The target is a GNAT family acetyltransferase from Marinicella, or possibly one domain of it.

Target sequence: MSFEFKEYDVKSICYPQAWDLREQVLRTPLGLSLTAKDRDSDQNCWHFGLFKNNQIIATVTIEPQDVANDKPQHVKLRQMVVSPDFQNQGLGQKLIKNTEQALHEKSVTSIILAARLPAVKFYQKLGYKPRGSVYHHLRIDHRDMWKNLD

Starting minibinder: MSFEEALERIARKVAAVDPDDEEALKRLAEELVREAKEAGVSGYELARVVYDAFPVHRRASMLYYLWKFWRELYGDDDEEAFAGFFYN

Backbone model:
Amino acid sequence: MSFEFKEYDVKSICYPQAWDLREQVLRTPLGLSLTAKDRDSDQNCWHFGLFKNNQIIATVTIEPQDVANDKPQHVKLRQMVVSPDFQNQGLGQKLIKNTEQALHEKSVTSIILAARLPAVKFYQKLGYKPRGSVYHHLRIDHRDMWKNLD
Amino acid sequence: MSFEEALERIARKVAAVDPDDEEALKRLAEELVREAKEAGVSGYELARVVYDAFPVHRRASMLYYLWKFWRELYGDDDEEAFAGFFYN
């Protein structure tokens, strides 16, 4: 079974499918939806996905944090999703590892993220370290985490 | 009880609970975690039954309670079993 890792953008044919995955997995189960702010933010982000038979089955959005820099070195990892039909197959790990390699090639040196509490150990096994305390946001508990790519 | 019978019983209980009764969800989550463990149902298999059967707007809350009780009762935190429904 083979999955292809690719970068995409908001003009890509897969973008509406990625949007639907993010909404249905991350927002709808909390009684929330993606909004116009999410759509506007997406314009200024890098997006990566895993594909099977030209269909996106996992996605992650990377938000540069150095807004004045033409080559940002610090990024926030956001809205990571693996399709429910493809979970429990190590694809979350595959997506993150490939994304980190792509970010390293873009000269990114650090990643931050806000992990939902049940996912903290997943990121810890990938070398992310927690920082700060547990907090409640968007109807679920989170903890900030970070990783140095250098 | 067989593995398949346990999954069917879990699905029926999930379908029958009032999804807006927070205390009922917590009680059910603890019950389901114990039943799953006794029947050899994995955390992922339990999470999947809830994902497939529970009303979508309360799905994350129910999955969160399952994760929390699984971890409290058995100390086993399978990062793929529950993490894949949450990530960030």

All structures and effects described here were computed, with each design judged at its predicted interface, and none were measured.

The first mutant combined Ala81Phe and Phe85Met in the binder's fifth helix, and the predicted effect was negative. Ala81 had grazed the target's Asn88, while Phe85 had rested against its Gln87. The mutant could not be placed reliably, so its contacts offered no explanation.

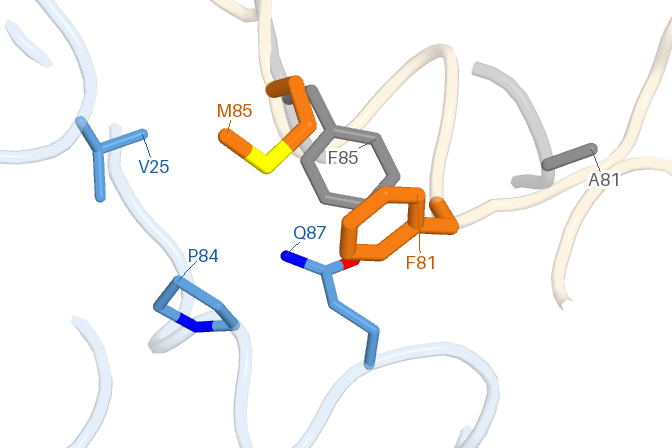
Phe85Met and Ala81Phe near the target's Val25, Pro84 and Gln87, with old side chains gray, new ones orange and target residues blue. Dashes in these pictures mark polar contacts in a single prediction; the description keeps to bonds found in a majority of the models.

Asp77Glu, in a loop, and Phe85Trp together had a positive predicted effect and became the reference. Neither acid at 77 made steady contact. Tryptophan kept the target's Gln87 and also reached its Pro84, so the broader ring is the likelier source of the gain.

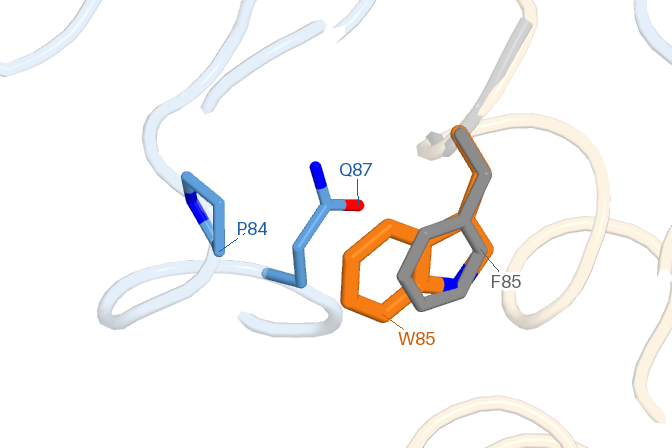
Phe85Trp beside the target's Pro84 and Gln87.

For Ala83Val in helix 5 with Tyr87Phe in the tail, the predicted effect was strongly negative. Valine added the target's Phe122 to alanine's contact with Ala119, and phenylalanine kept tyrosine's neighbors, the target's Met80, Val82, Gly92 and Phe122. These contacts don't explain the drop, though crowding or the missing hydroxyl might.

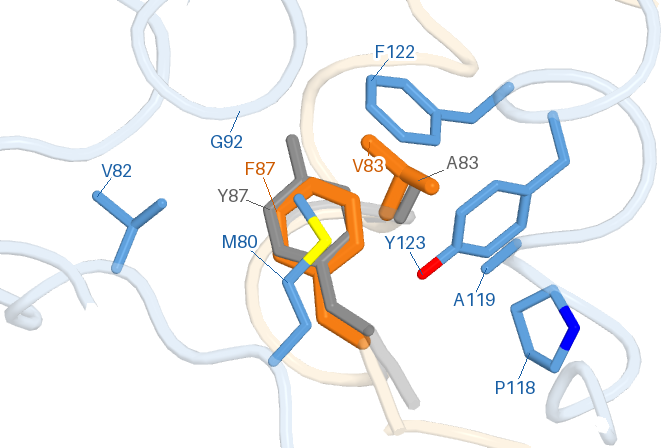
Tyr87Phe and Ala83Val among the target's Met80, Val82, Ala119 and Phe122.

Pairing Arg71Glu in helix 4 with Phe86Ile in the tail also gave a large negative predicted effect. Glu71 turned a like-charge encounter with the target's Lys121 into a salt bridge, but the binder's Asp76 and Arg48 lost theirs. Phe86 had spanned the target's Arg116, Pro118 and Ile140, whereas the shorter isoleucine reached only Pro118.

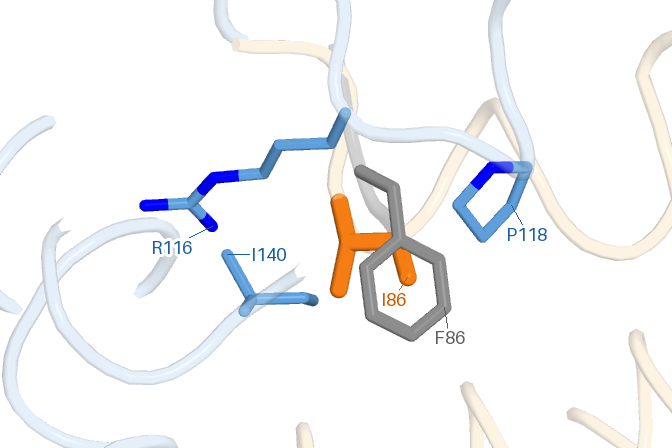
Phe86Ile with the target's Arg116, Pro118 and Ile140.

Tyr51Trp in helix 3 and Ala60Gly in helix 4 came out positive in the prediction, and both were carried forward. Tyr51 had touched the target's Pro84 and hydrogen-bonded to Gln24. Tryptophan traded that bond for broader packing across Gln24, Val25, Pro29 and Pro84, which plausibly suits this largely nonpolar patch. Gly60 gave up alanine's packing against the target's Pro29 and Leu30 but kept the backbone hydrogen bond to Pro29.

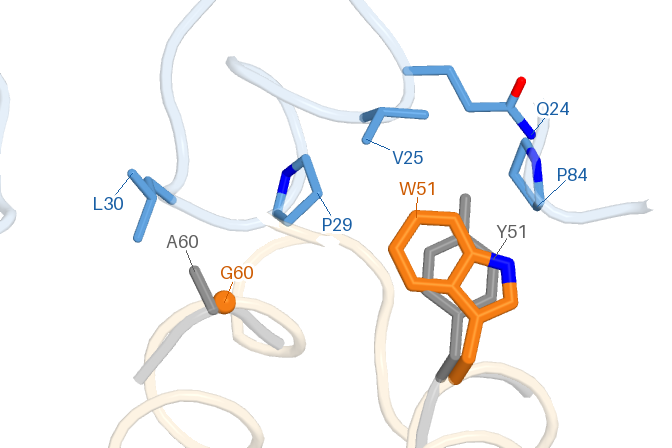
Tyr51Trp and Ala60Gly by the target's Gln24, Val25, Pro29, Leu30 and Pro84.

The predicted effect of Gly60Arg with Trp85Phe was sharply negative. Arg60 reached the target's Leu30 and Ile140, but lost the bond to Pro29 and brought its positive charge close to Arg116. The smaller ring at 85 let go of the target's Pro84. Either change could have hurt.

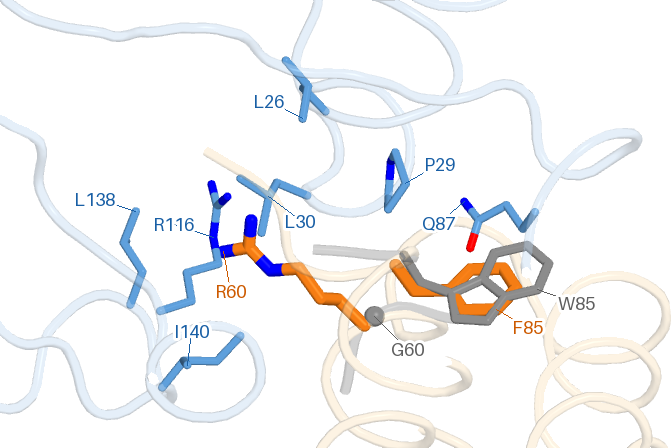
Gly60Arg and Trp85Phe near the target's Pro29, Leu30, Gln87 and Arg116.

Gly60Phe and Phe86Met produced a strongly negative prediction too. Phe60 kept the backbone bond and added contact with the target's Pro29 and Leu30, while the flexible Met86 held Arg116 and Pro118 but missed Ile140. The binder's Asn88 also lost its backbone bond to the target's Gln79, suggesting a disturbed tail.

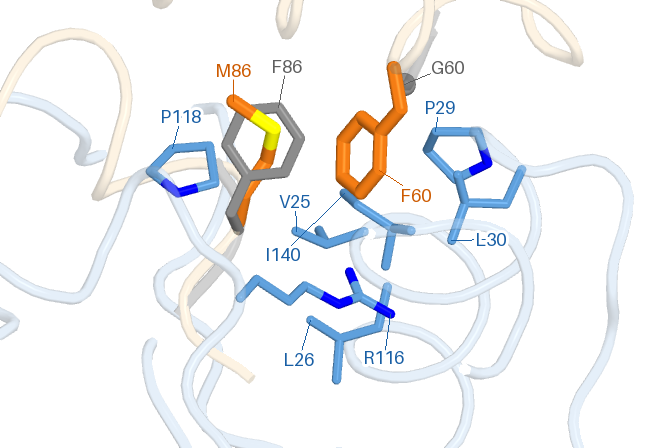
Phe86Met and Gly60Phe with the target's Pro29, Leu30, Arg116, Pro118 and Ile140.

With Tyr44Gln in helix 3 and Ala81Asp, the predicted effect was negative. Tyr44 had covered the target's Gln87 and Asn88, and glutamine retained only Asn88. Aspartate, like alanine, merely brushed that same residue. Losing the ring's flat surface may have been the cost, although the binder's Trp51 and Tyr87 also shed contacts.

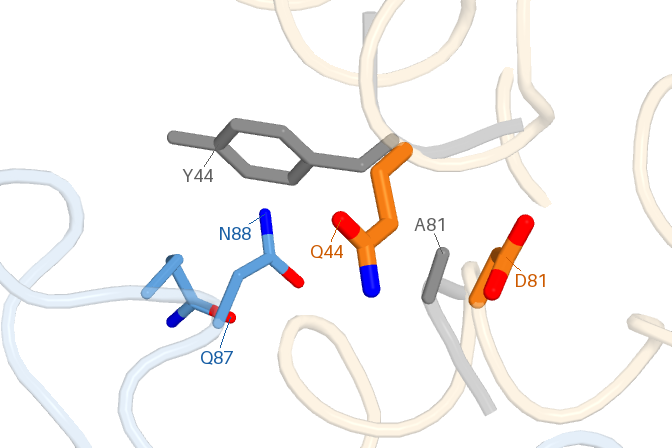
Tyr44Gln and Ala81Asp beside the target's Gln87 and Asn88.

Phe86Glu and Asn88Asp, both in the binder's tail, had a heavily negative predicted effect. No dependable arrangement of the complex emerged. Phe86 had supplied nonpolar packing, and Asn88 had hydrogen-bonded to the target's Gln79, Met80 and Tyr123. Burying charges in their place was probably costly.

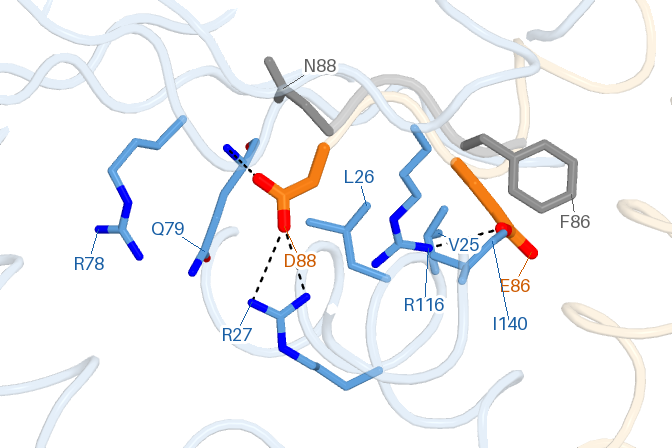
Asn88Asp and Phe86Glu near the target's Arg78, Gln79, Arg116 and Ile140.

The prediction for Arg58Ser, in the loop before helix 4, with Phe86Val was strongly negative. Serine skimmed the target's Pro29 as arginine had, though neighboring His57 lost its backbone bond to the target's Gly31. Valine, like isoleucine earlier, touched only Pro118, again suggesting that this spot needs phenylalanine's reach.

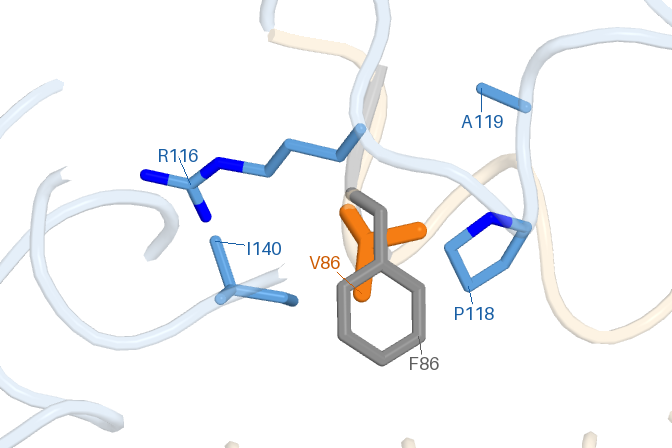
Phe86Val against the target's Arg116, Pro118 and Ile140.

Arg58Leu plus Trp85Gln gave a large negative predicted effect. The mutant's position on the target was too uncertain to read contacts from. Arg58 had made little contact, so losing the ring that covered the target's Pro84 and Gln87 is the more obvious suspect.

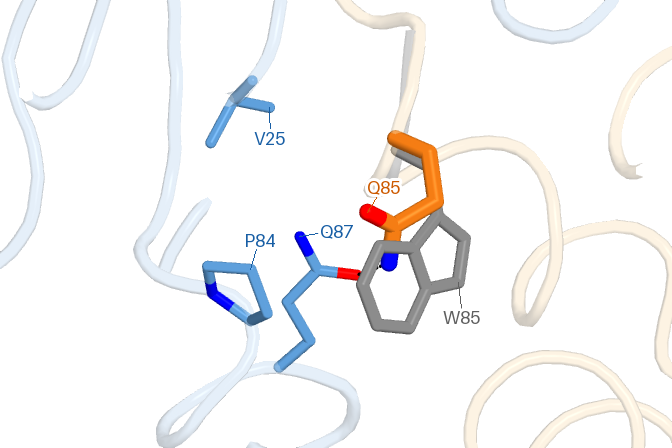
Trp85Gln near the target's Val25, Pro84 and Gln87.

Val56Met, in the loop after helix 3, and Asn88Ser were predicted to be about neutral, and the reference stayed. Methionine met the target's Thr28 just as valine had. Serine kept a hydrogen bond to the target's Met80 backbone but dropped those to Gln79 and Tyr123, hinting that asparagine's polar network was dispensable.

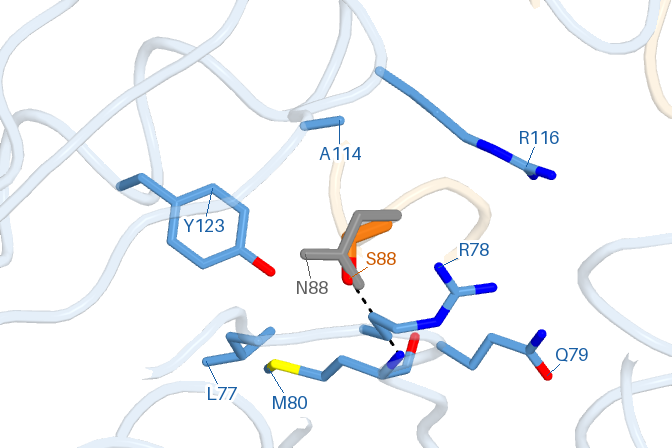
Asn88Ser among the target's Gln79, Met80 and Tyr123.

Val56Thr with Asn88Ala had a positive predicted effect, making this mutant the reference. Thr56 only brushed the target's Thr28 and Pro29. Ala88 used its backbone to hydrogen-bond with the target's Gln79, Met80 and Tyr123, while nestling against Leu113 and Tyr123. A small nonpolar residue seems to suit this pocket, and may have outweighed Trp51's lost contacts with the target's Gln24 and Val25.

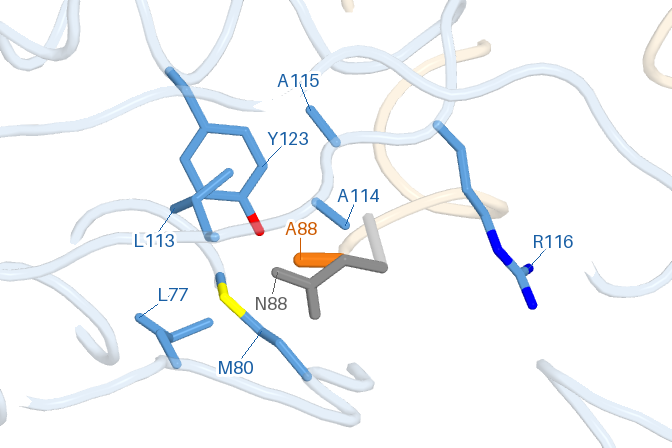
Asn88Ala beside the target's Met80, Leu113 and Tyr123.

Ala83Gly and Ala88Gly left the prediction essentially unchanged and were not kept. Gly83 loosened the contact with the target's Ala119. Gly88 lost Leu113 and Tyr123 but preserved the backbone bonds to Gln79 and Met80, and the binder's Tyr87 picked up a bond to Tyr123. The tail's backbone may therefore matter more than these methyl groups.

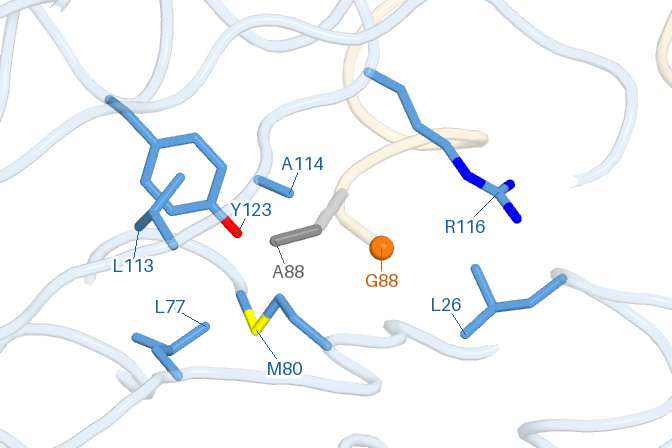
Ala88Gly with the target's Met80, Leu113 and Tyr123.

A strongly negative predicted effect followed Arg58Met and Tyr87Ser. Position 58 stayed in glancing contact with the target's Pro29. Serine touched and hydrogen-bonded to the target's Met80, but abandoned Val82, Gly92 and Phe122, probably leaving a hydrophobic space unfilled.

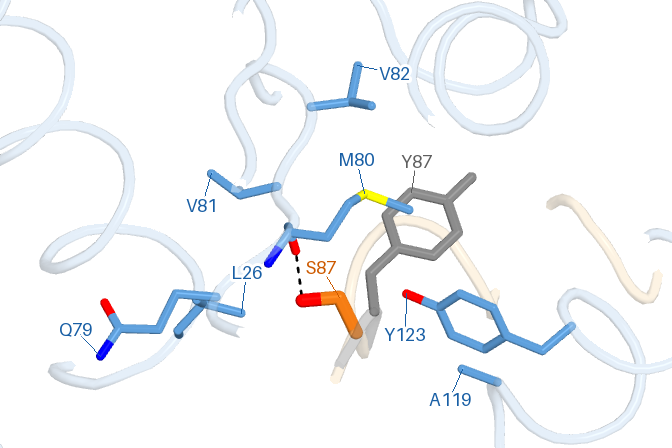
Tyr87Ser near the target's Met80, Val82 and Tyr123.

For Arg58Gln with Ala88Ser, the predicted effect was also very negative. Gln58 remained at the fringe of the target's Pro29, while Ser88 lost alanine's hydrogen bonds and sat only loosely in the pocket. Serine had been tolerated earlier, so Arg58 may matter in a way its contacts don't show.

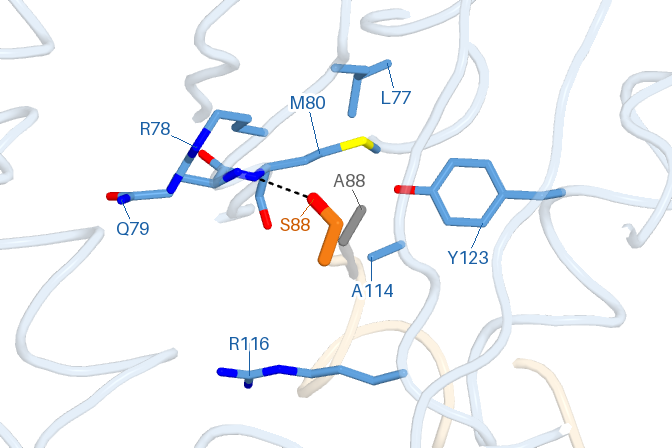
Ala88Ser among the target's Gln79, Met80, Arg116 and Tyr123.

Trp67Tyr in helix 4 and Ala88Asn were predicted to have a negative effect. The smaller ring kept the target's Pro118 but lost Leu117. Asparagine hydrogen-bonded to the target's Leu77, Gln79, Met80 and Tyr123, yet gave up alanine's packing against Leu113 and Tyr123. Polar bonds apparently did not make up for the lost nonpolar contact.

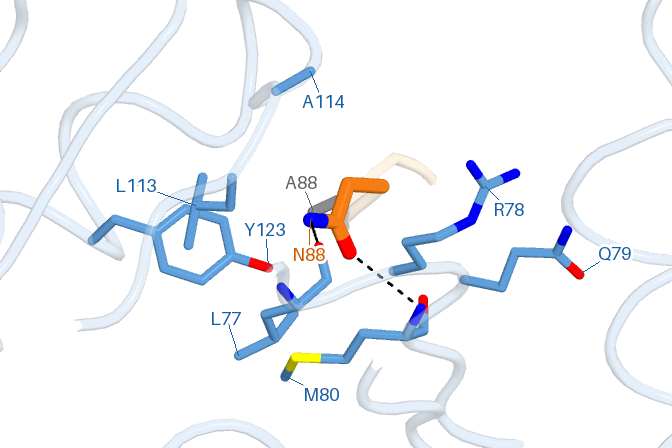
Ala88Asn beside the target's Leu77, Gln79, Met80, Leu113 and Tyr123.

Tyr64His in helix 4 with Ala83Thr gave a negative predicted effect. Histidine still touched the target's Pro118 and Ile140 but lacked tyrosine's hydrogen bond to Asp141. Threonine added a bond to the target's Pro118 backbone and, like valine before it, reached Phe122, so a branched side chain may crowd this spot.

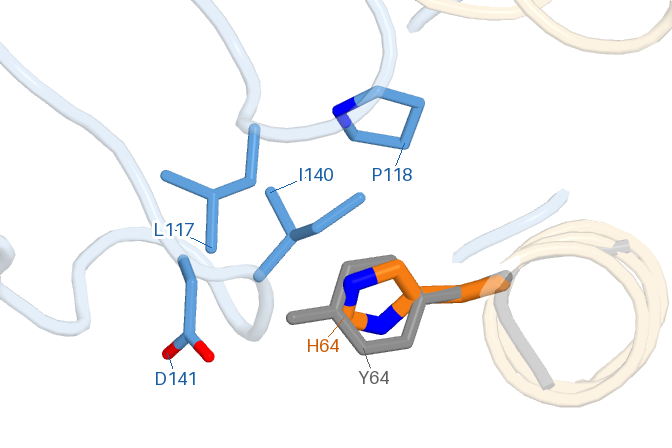
Tyr64His with the target's Pro118, Ile140 and Asp141.

The best design was thus the Val56Thr and Asn88Ala mutant, which also carried Tyr51Trp, Ala60Gly, Asp77Glu and Phe85Trp. Its predicted effect relative to the start was strongly positive, and its interface was modelled with confidence.

Final sequence: MSFEEALERIARKVAAVDPDDEEALKRLAEELVREAKEAGVSGYELARVVWDAFPTHRRGSMLYYLWKFWRELYGDEDEEAFAGWFYA

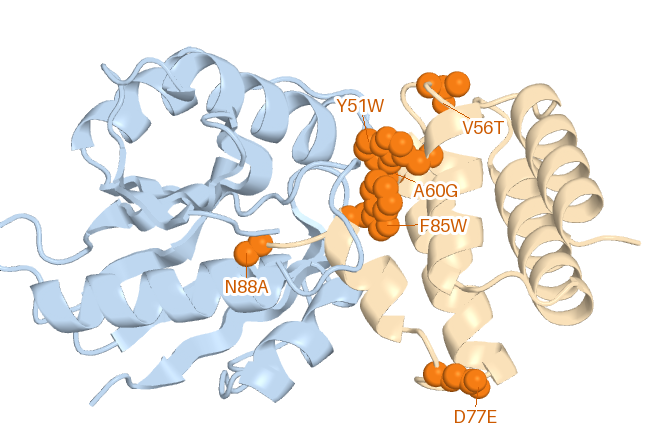
The final complex, with the target pale blue, the binder pale orange and side chains that differ from the start as orange spheres.

The predictions favor a binder with an aromatic tail ending in a small residue. Phe86 spans the target's Arg116, Pro118 and Ile140, Tyr87 lies against its Met80, Val82 and Phe122, and alanine or glycine at 88 lets the backbone bond to its Gln79 and Met80. Large rings are favored on the helices too: Trp51 and Trp85 around the target's Pro84, Tyr44 over its Gln87 and Asn88, and Tyr64 and Trp67 around its Pro118. The binder's Arg48, Asp76 and Glu80 add salt bridges to the target's Asp85, Lys121 and Lys125, respectively.

The predictions also favor keeping binder positions 60 and 83 small, and disfavor shrinking the rings, putting acids in the tail or replacing Arg58. Because replacements always came in pairs, each of these preferences remains an inference.